A phenylalanine on a strand of complement C1q-like protein 4, from Procambarus clarkii, lies at the heart of the site, where the first and third helices of a 64-residue minibinder both reach it. Every structure and outcome here is a computed prediction, untested by experiment.

Target: MSPRGLIMAALLVISTQQDVTLPTETGFRPRPMVTVSPPTTDSNTTLPALAPGSDVAFTVKKAANLTMTLPATVIFQEVVTNAGEAWHQNSSEFVVPVDGGYFLTFNAVGGNSSDFTMALLKNKVPQVTAYGTLSHFEHSSNSVFLELHRGDVVSLQLQEGMIYDHPFNETYTTFTGFLVYHI

Starting binder: MTGNELFEEFITAVLNAFGFDPDDPRVQEIIDRFRDEDGNFSGSYEDMSAFARAIEAYARARRQ

A model of the two together, with the target as the first chain:
């Protein structure tokens, strides 16, 4: 069972933004004007749009291909959003600035002929895990909602295998989190 | 991923965090408040926040 269904199955991750104004008392896809995202399928370079109203939000992308000693913290090279300045680029960690409920989601692509296991950690304790099977550049992701307290530290850890990110042009590894409500 | 698909992922994450069964009729009533006429979710931050707060309030009410 080999299909490229990887991309198609991951279509669950193709993003868009809101629909527009369709006059749809009758249902059906209102819109053709609905922005159909380019199907990079997964990651969403529009992830920043997920948090325009939140006081605390980060999106980081482009993780180095960390292959030598595992487990290892996934180190992100680029910061897309850092509202509230709670993402610490030097350590590639989100340090929670205020008690609240947070949504966290990440995406990664495995290396050629490799599997991978990536976990989201809270205070170094795994919360959820994404597993890419042994394949060629398989996408995997996970998401979680956590009530967090000020001072909690959230990070991604590559536990096994290899991830791939394009050295120059494309981005496959992303990590986004944002405050949904205060506690 | 579409806004609709993202909101569904968000719903799942919130329900898991509170230990709620998505097939619970009362949970479904809360979810349905956020659907438009076509059954889709907007995916806006405001709706995400409102949904999570509604689930949190429901959780509090059940503890009574």
């Amino acid at each position: 069972m080999s299909p490229r269904g990887l991309i198609m199955a991951a279509l669950l991750v193709i993003s868009t933004q809101q629909d527009v104004t369709l006059p749809t008392e009758t249902g059906f896809r209102p819109r053709p004007m609905v922005t159909v995202s380019p199907p990079t399928t997964d990651s969403n370079t529009t992830l920043p749009a997920l948090a325009p109203g939140s006081d605390v939000a980060f999106t980081v992308k482009k993780a180095a291909n960390l292959t030598m000693t595992l487990p290892a913290t996934v180190i992100f090279q680029e910061v897309v959003t850092n509202a509230g300045e709670a993402w610490h680029q030097n350590s590639s960690e989100f340090v929670v600035p205020v008690d609240g409920g947070y949504f966290l989601t990440f995406n990664a692509v495995g290396g050629n002929s490799s599997d991978f296991t990536m976990a989201l950690l809270k205070n170094k304790v795994p919360q959820v895990t994404a597993y890419g099977t042994l394949s060629h550049f398989e996408h995997s992701s996970n998401s979680v909602f956590l009530e967090l307290h000020r001072g909690d530290v959230v990070s991604l850890q590559l536990q096994e295998g290899m991830i791939y990110d394009h050295p120059f042009n494309e981005t496959y590894t992303t990590f986004t989190g944002f405050l949904v409500y205060h506690i | 991923m579409t806004g609709n698909e993202l909101f569904e992922e968000f719903i799942t994450a919130v329900l898991n965090a509170f230990g709620f069964d998505p097939d619970d009729p009362r949970v479904q009533e809360i979810i349905d408040r956020f659907r438009d006429e076509d059954g889709n979710f907007s995916g806006s931050y405001e709706d995400m926040s409102a949904f999570a707060r509604a689930i949190e309030a429901y959780a509090r009410a059940r503890r009574q």

Swaps are always in the binder. Each mutant is built on the current lead and compared with it.

Binder A17, in helix 1, rests on that phenylalanine, target F145. What does A17F do to predicted affinity?

Result: It raises it, and the mutant becomes the current lead. The binder takes a different pose, with F17 covering target F145, L146 and E147. The ring probably buries strand surface that a methyl group cannot reach.

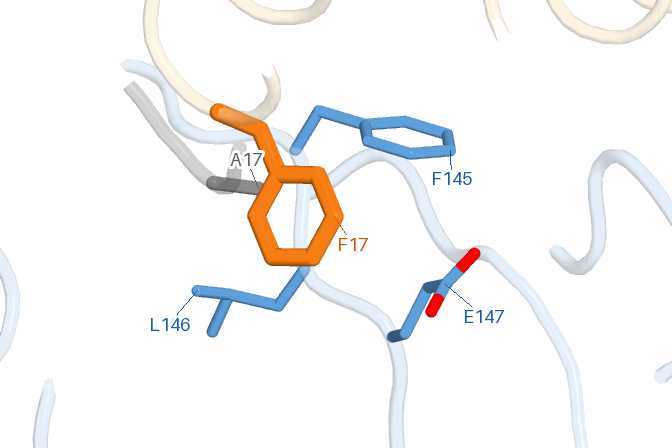
A17F beside target F145, L146 and E147, with the old side chain gray, the new one orange and the target's residues blue. Throughout, dashed lines are the polar contacts of just the one model drawn; the description keeps to bonds found in a majority of the models.

Binder F17 lies along target F145, L146 and E147, while F18 only grazes target F145, E147 and Y181. Does F17L+F18N sacrifice predicted binding strength?

Result: Yes, a great deal. No reliable pose emerges. Losing adjacent rings may strip away nonpolar cover, though either swap could be responsible.

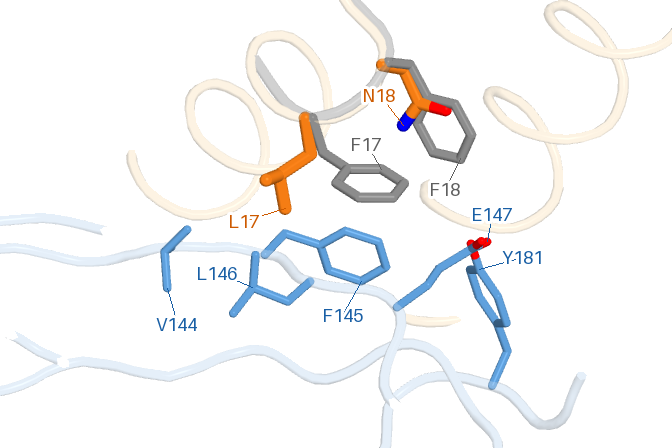
F17L+F18N on the earlier pose, near target F145, L146, E147 and Y181.

Binder T2 has no lasting target contact, and F10 sits against target F103 and V180. Good or bad for predicted binding: T2S+F10R?

Result: Very bad. The binder cannot be placed with confidence. F10R is the likelier cause, since it brings a charge to a hydrophobic patch.

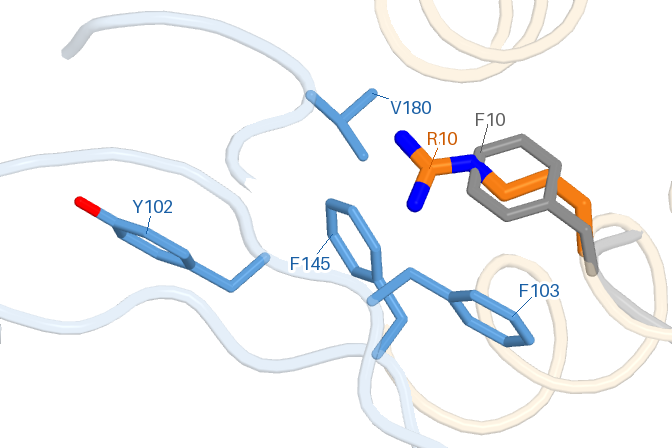
F10R on the earlier pose, near target F103, F145 and V180.

Binder A13 nestles against target F103, V144 and F145, and R53 leans on target Y181. Does A13W+R53M hurt or help modelled binding?

Result: It hurts badly, leaving no dependable pose. Tryptophan may be too bulky for the space alanine fills, although R53M could contribute.

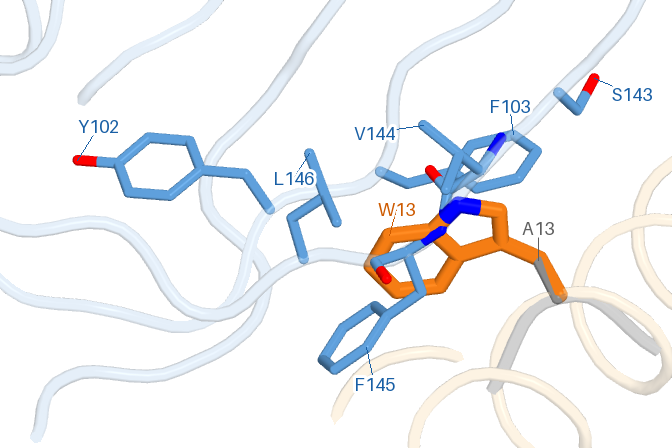
A13W on the earlier pose, near target F103, V144 and F145.

Binder Y45, in helix 3, contacts target G53, S54, F178 and V180, and hydrogen-bonds to the backbone of target L179 and V180. What happens to predicted affinity with Y45Q?

Result: It falls. In a different pose, Q45 keeps only the bond to target L179. Glutamine can supply a polar tip but apparently cannot replace the ring's broad packing.

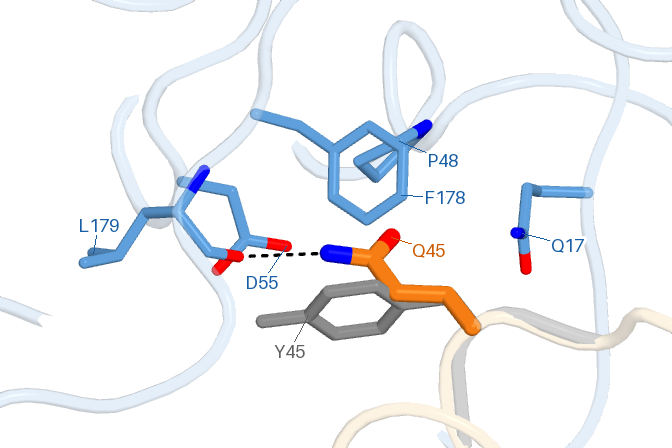
Y45Q near target F178 and L179, with the old binder on the new pose.

Binder F17 spans target F145 to E147, while S44, in a loop, makes no regular contact. Does F17L+S44F cost predicted binding strength?

Result: Yes, heavily, and no convincing pose remains. Two such mutants now share F17L, which casts suspicion on leucine, but each carries a second swap.

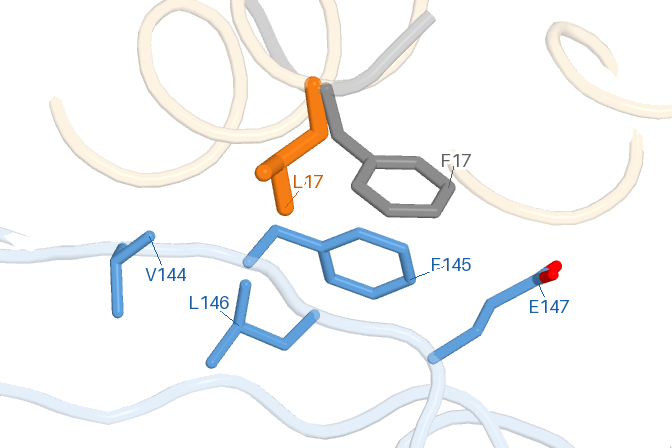
F17L on the earlier pose, near target F145, L146 and E147.

Binder E8, in helix 1, has no stable contact with the target. Is E8D good or bad for modelled binding?

Result: Neither, so the current lead stays. The pose shifts, but D8 finds no partner either. Shortening an acid that sits clear of the target seems to matter little.

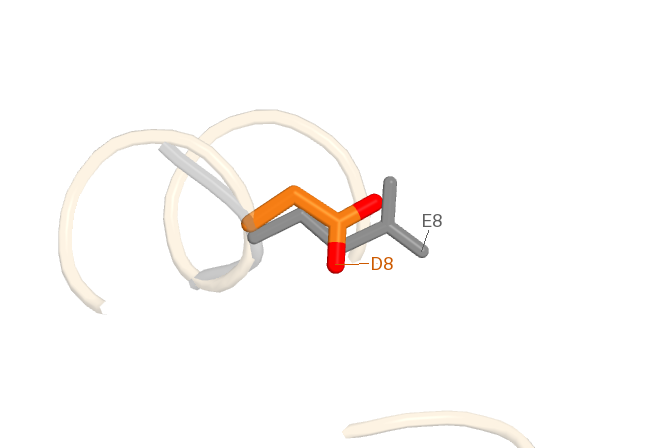
E8D, with no target residue near enough to draw.

Binder L6 touches target L50, and E9 lies against target S143 and hydrogen-bonds to it. Does L6F+E9Q hurt or help predicted binding?

Result: It helps, and this mutant becomes the current lead. In a new pose, F6 meets target M33, F103 and F178, while Q9 merely brushes target F103 and S143. Added aromatic packing or the removal of a charge beside a nonpolar patch could explain the gain.

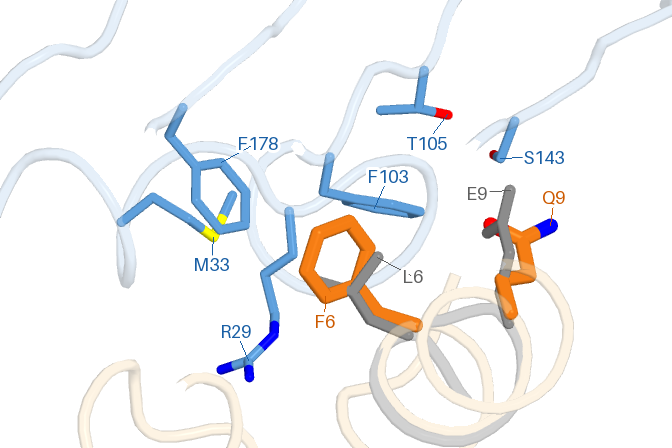
L6F+E9Q near target M33, F103, S143 and F178, with the old binder on the new pose.

Binder Y45 lies on target F178, L179 and V180, bonding to the backbone of the latter two, while E46 has no steady partner. What does Y45E+E46M do to predicted affinity?

Result: It lowers it. The pose shifts, neither new residue holds a contact, and binder S49 stops packing against target V180. As with Y45Q, losing the ring probably loosens this end of helix 3.

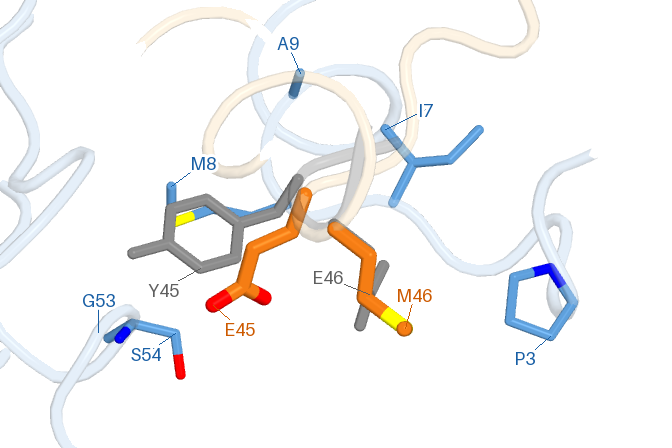
Y45E+E46M near target G53 and S54, with the old binder on the new pose.

Binder A13 fits against target F103, V144 and F145. Does the modest enlargement A13V sacrifice predicted binding strength?

Result: Yes, strength is sacrificed. V13 keeps those neighbours and adds target S143 as the pose shifts, so more contact need not mean a better fit. Branched valine may prop the helix away from the strand, and it also favors helices less than alanine does.

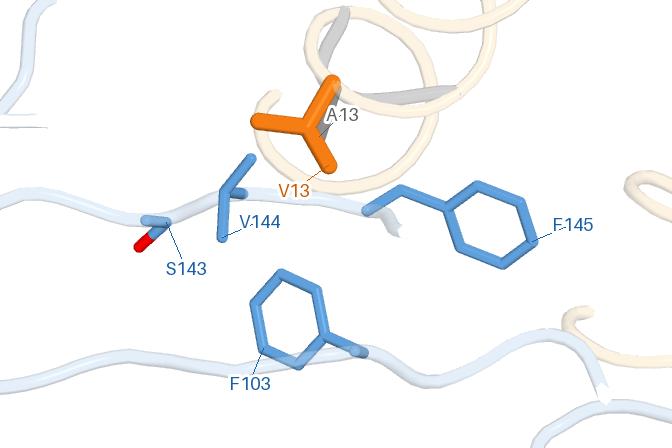
A13V near target F103, S143, V144 and F145, with the old binder on the new pose.

Binder R33, in helix 2, makes no lasting contact, and E56, in helix 3, rests on target Y181. Good or bad for predicted binding: R33E+E56K?

Result: Good, and the current lead takes both swaps. With a shift in pose, K56 stays on target Y181 and forms a salt bridge with target E147, while E33 remains unengaged. Turning likely repulsion into attraction is a plausible reason, though E56K is not tested alone.

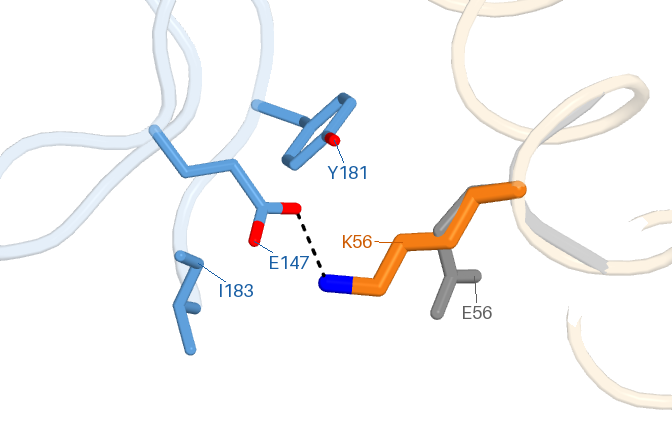
E56K near target E147, Y181 and I183, with the old binder on the new pose.

Binder G3 has no consistent target contact, and F10 presses on target F103 and V180. Does G3Y+F10K hurt or help modelled binding?

Result: It hurts severely, and no trustworthy pose is found. The echo of F10R suggests that this patch rejects a buried charge, though G3Y may add to the damage.

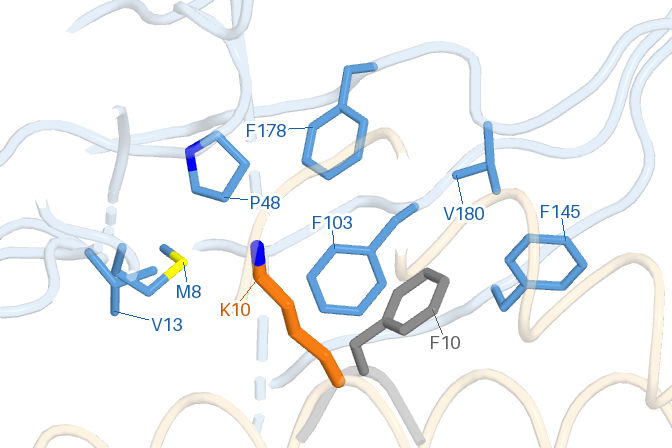
F10K on the earlier pose, near target F103, F145 and V180.

Binder F17 covers target F145, L146 and E147, while E33 holds no contact. What becomes of predicted affinity with F17W+E33N?

Result: It is about unchanged, and the current lead stays. W17 covers the same residues and N33 stays unengaged, while the pose shifts and binder F6 leaves target F178. Position 17 seems to have room for a larger ring, with no evident benefit.

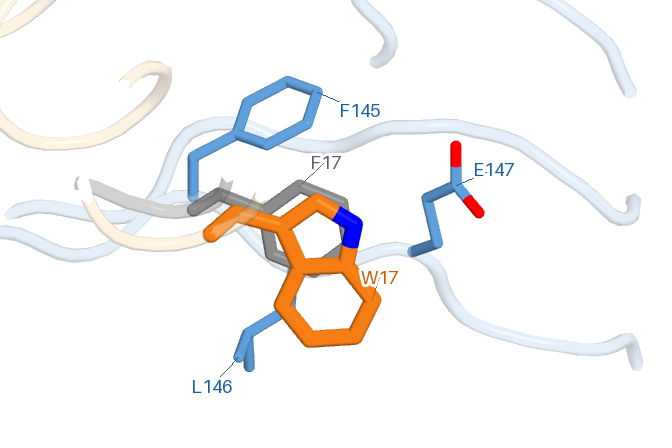
F17W beside target F145, L146 and E147.

Binder F34, in helix 2, has no regular contact with the target. Does F34L give up predicted binding strength?

Result: No, strength is roughly preserved, and the swap is not kept. The pose shifts and L34 also stays off the target. Leucine presumably serves well enough in the binder's own fold.

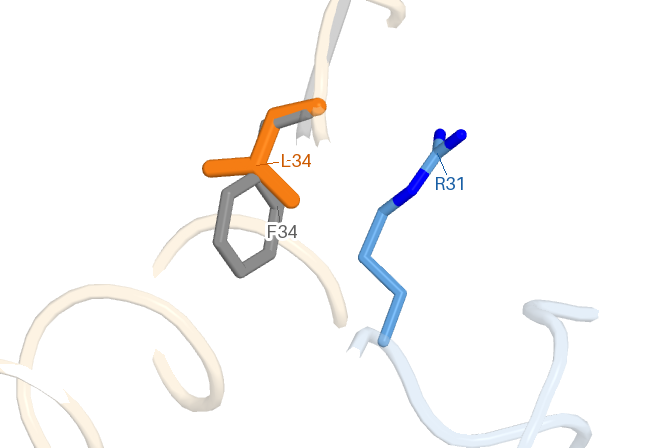
F34L near target R31, with the old binder on the new pose.

Binder F10 contacts target F103 and V180, and S49 sits against target V180 and hydrogen-bonds to its backbone. Is F10W+S49F good or bad for modelled binding?

Result: Very bad. In a different pose, W10 touches target F103, F145 and V180, and F49 touches target L50, F178 and V180, without serine's hydrogen bond. Two enlarged side chains may crowd the area around target V180, but their effects cannot be separated.

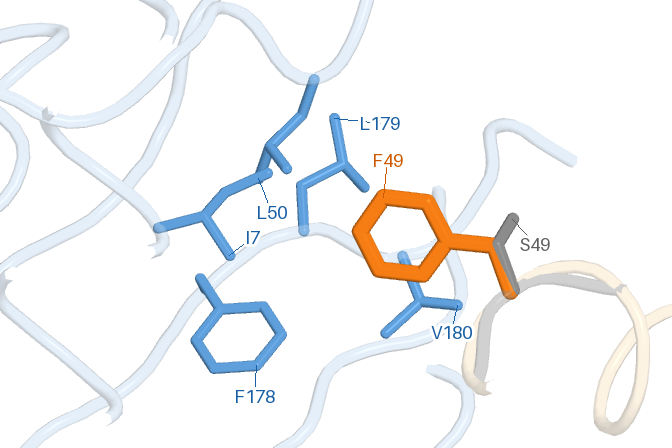
S49F near target L50, F178 and V180, with the old binder on the new pose.

Binder F6 meets target F103 and F178, while E33 has no steady partner. Does restoring the original residues, F6L+E33R, hurt or help predicted binding?

Result: Neither, and the current lead stands. The pose shifts, L6 returns to target L50, R33 stays unengaged, and binder F10 picks up target F145. This hints that E9Q and E56K mattered more than their companion swaps, without proving it.

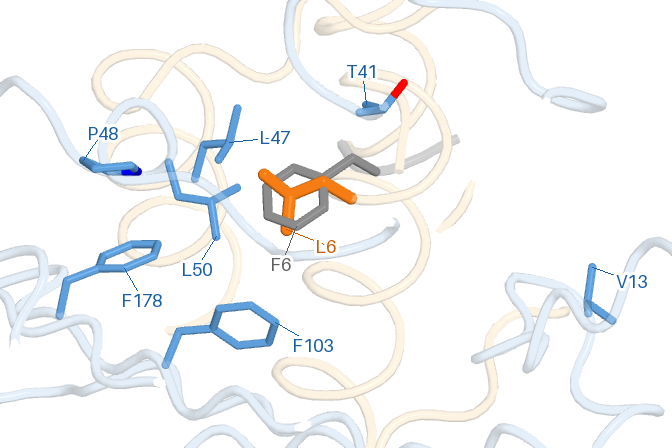
F6L near target L50, F103 and F178.

Binder F6 lies against target F103 and F178, and F17 against target F145, L146 and E147. What does F6L+F17S do to predicted affinity?

Result: It lowers it. In a shifted pose, L6 only skims target V20 and F103. S17 touches target F145 and bonds to its backbone, and binder F10 and F18 also settle on target F145. Since F6L was tolerated alongside E33R, the lost ring at 17 is the likelier cause. Serine still allows a pose, so size alone cannot explain the F17L mutants.

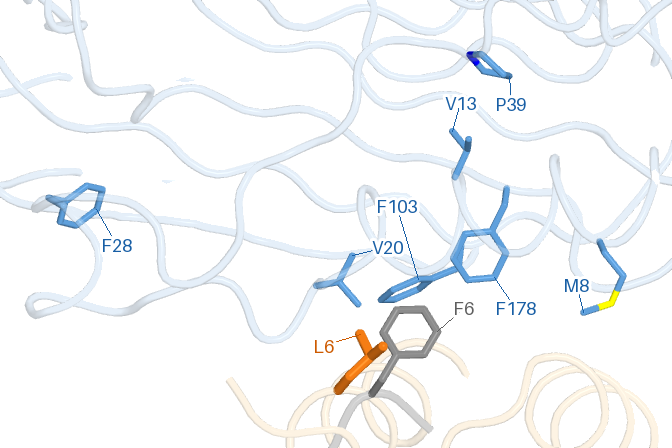
F6L near target V20, F103 and F178.

Binder F10 rests on target F103 and V180, and A52 on target F145 and Y181. Does F10Q+A52E sacrifice predicted binding strength?

Result: Yes, by a wide margin, and the binder has no credible placement. Both swaps put polar groups against largely nonpolar surface, and either might be enough.

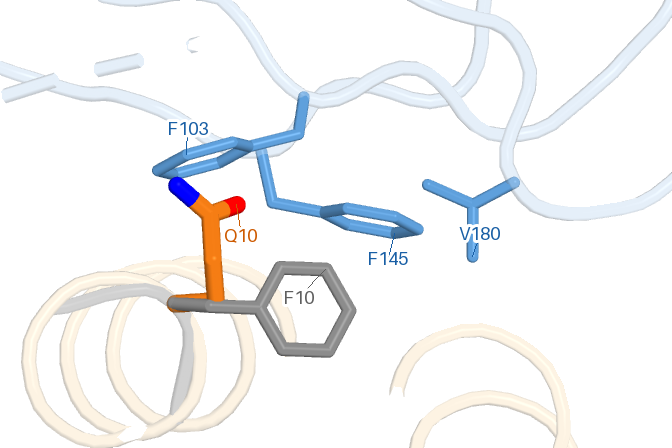
F10Q on the earlier pose, near target F103, F145 and V180.

The best design overall carries L6F+E9Q+A17F+R33E+E56K. It is predicted to bind far better than the start, with a confidently modelled interface.

Final binder: MTGNEFFEQFITAVLNFFGFDPDDPRVQEIIDEFRDEDGNFSGSYEDMSAFARAIKAYARARRQ

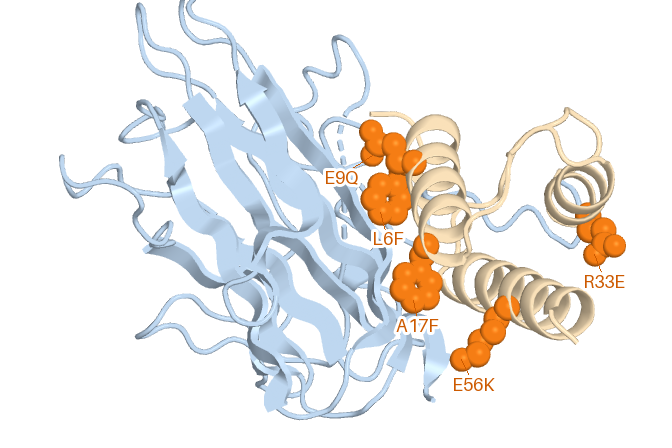
The whole final complex, with the target pale blue, the binder pale orange and the side chains that differ from the start as orange spheres.

The predictions favor a binder that covers the target's hydrophobic strands around F103, F145, F178, V180 and Y181. In helix 1, they favor phenylalanine at 10 against target F103 and V180, a small alanine at 13, and an aromatic ring at 17 along target F145 to E147. Position 6 accepts phenylalanine or leucine, and neutral glutamine at 9 may help.

In helix 3, they favor tyrosine at 45, which both packs and bonds to the backbone of target L179 and V180. Small S49 and A52 appear worth keeping, though they change only in paired swaps, and lysine at 56 complements target E147. Binder V14, M48 and R53 add packing, and binder M1 and T2 form backbone bonds with the target loop from T40 to D42, but none is tested alone. Positions 8, 33 and 34 appear tolerant.

The predictions argue against charged or polar side chains at 10, extra bulk at 13, and giving up the ring at 17 or 45. They also caution, less firmly, against a large residue at 49 or an acid at 52.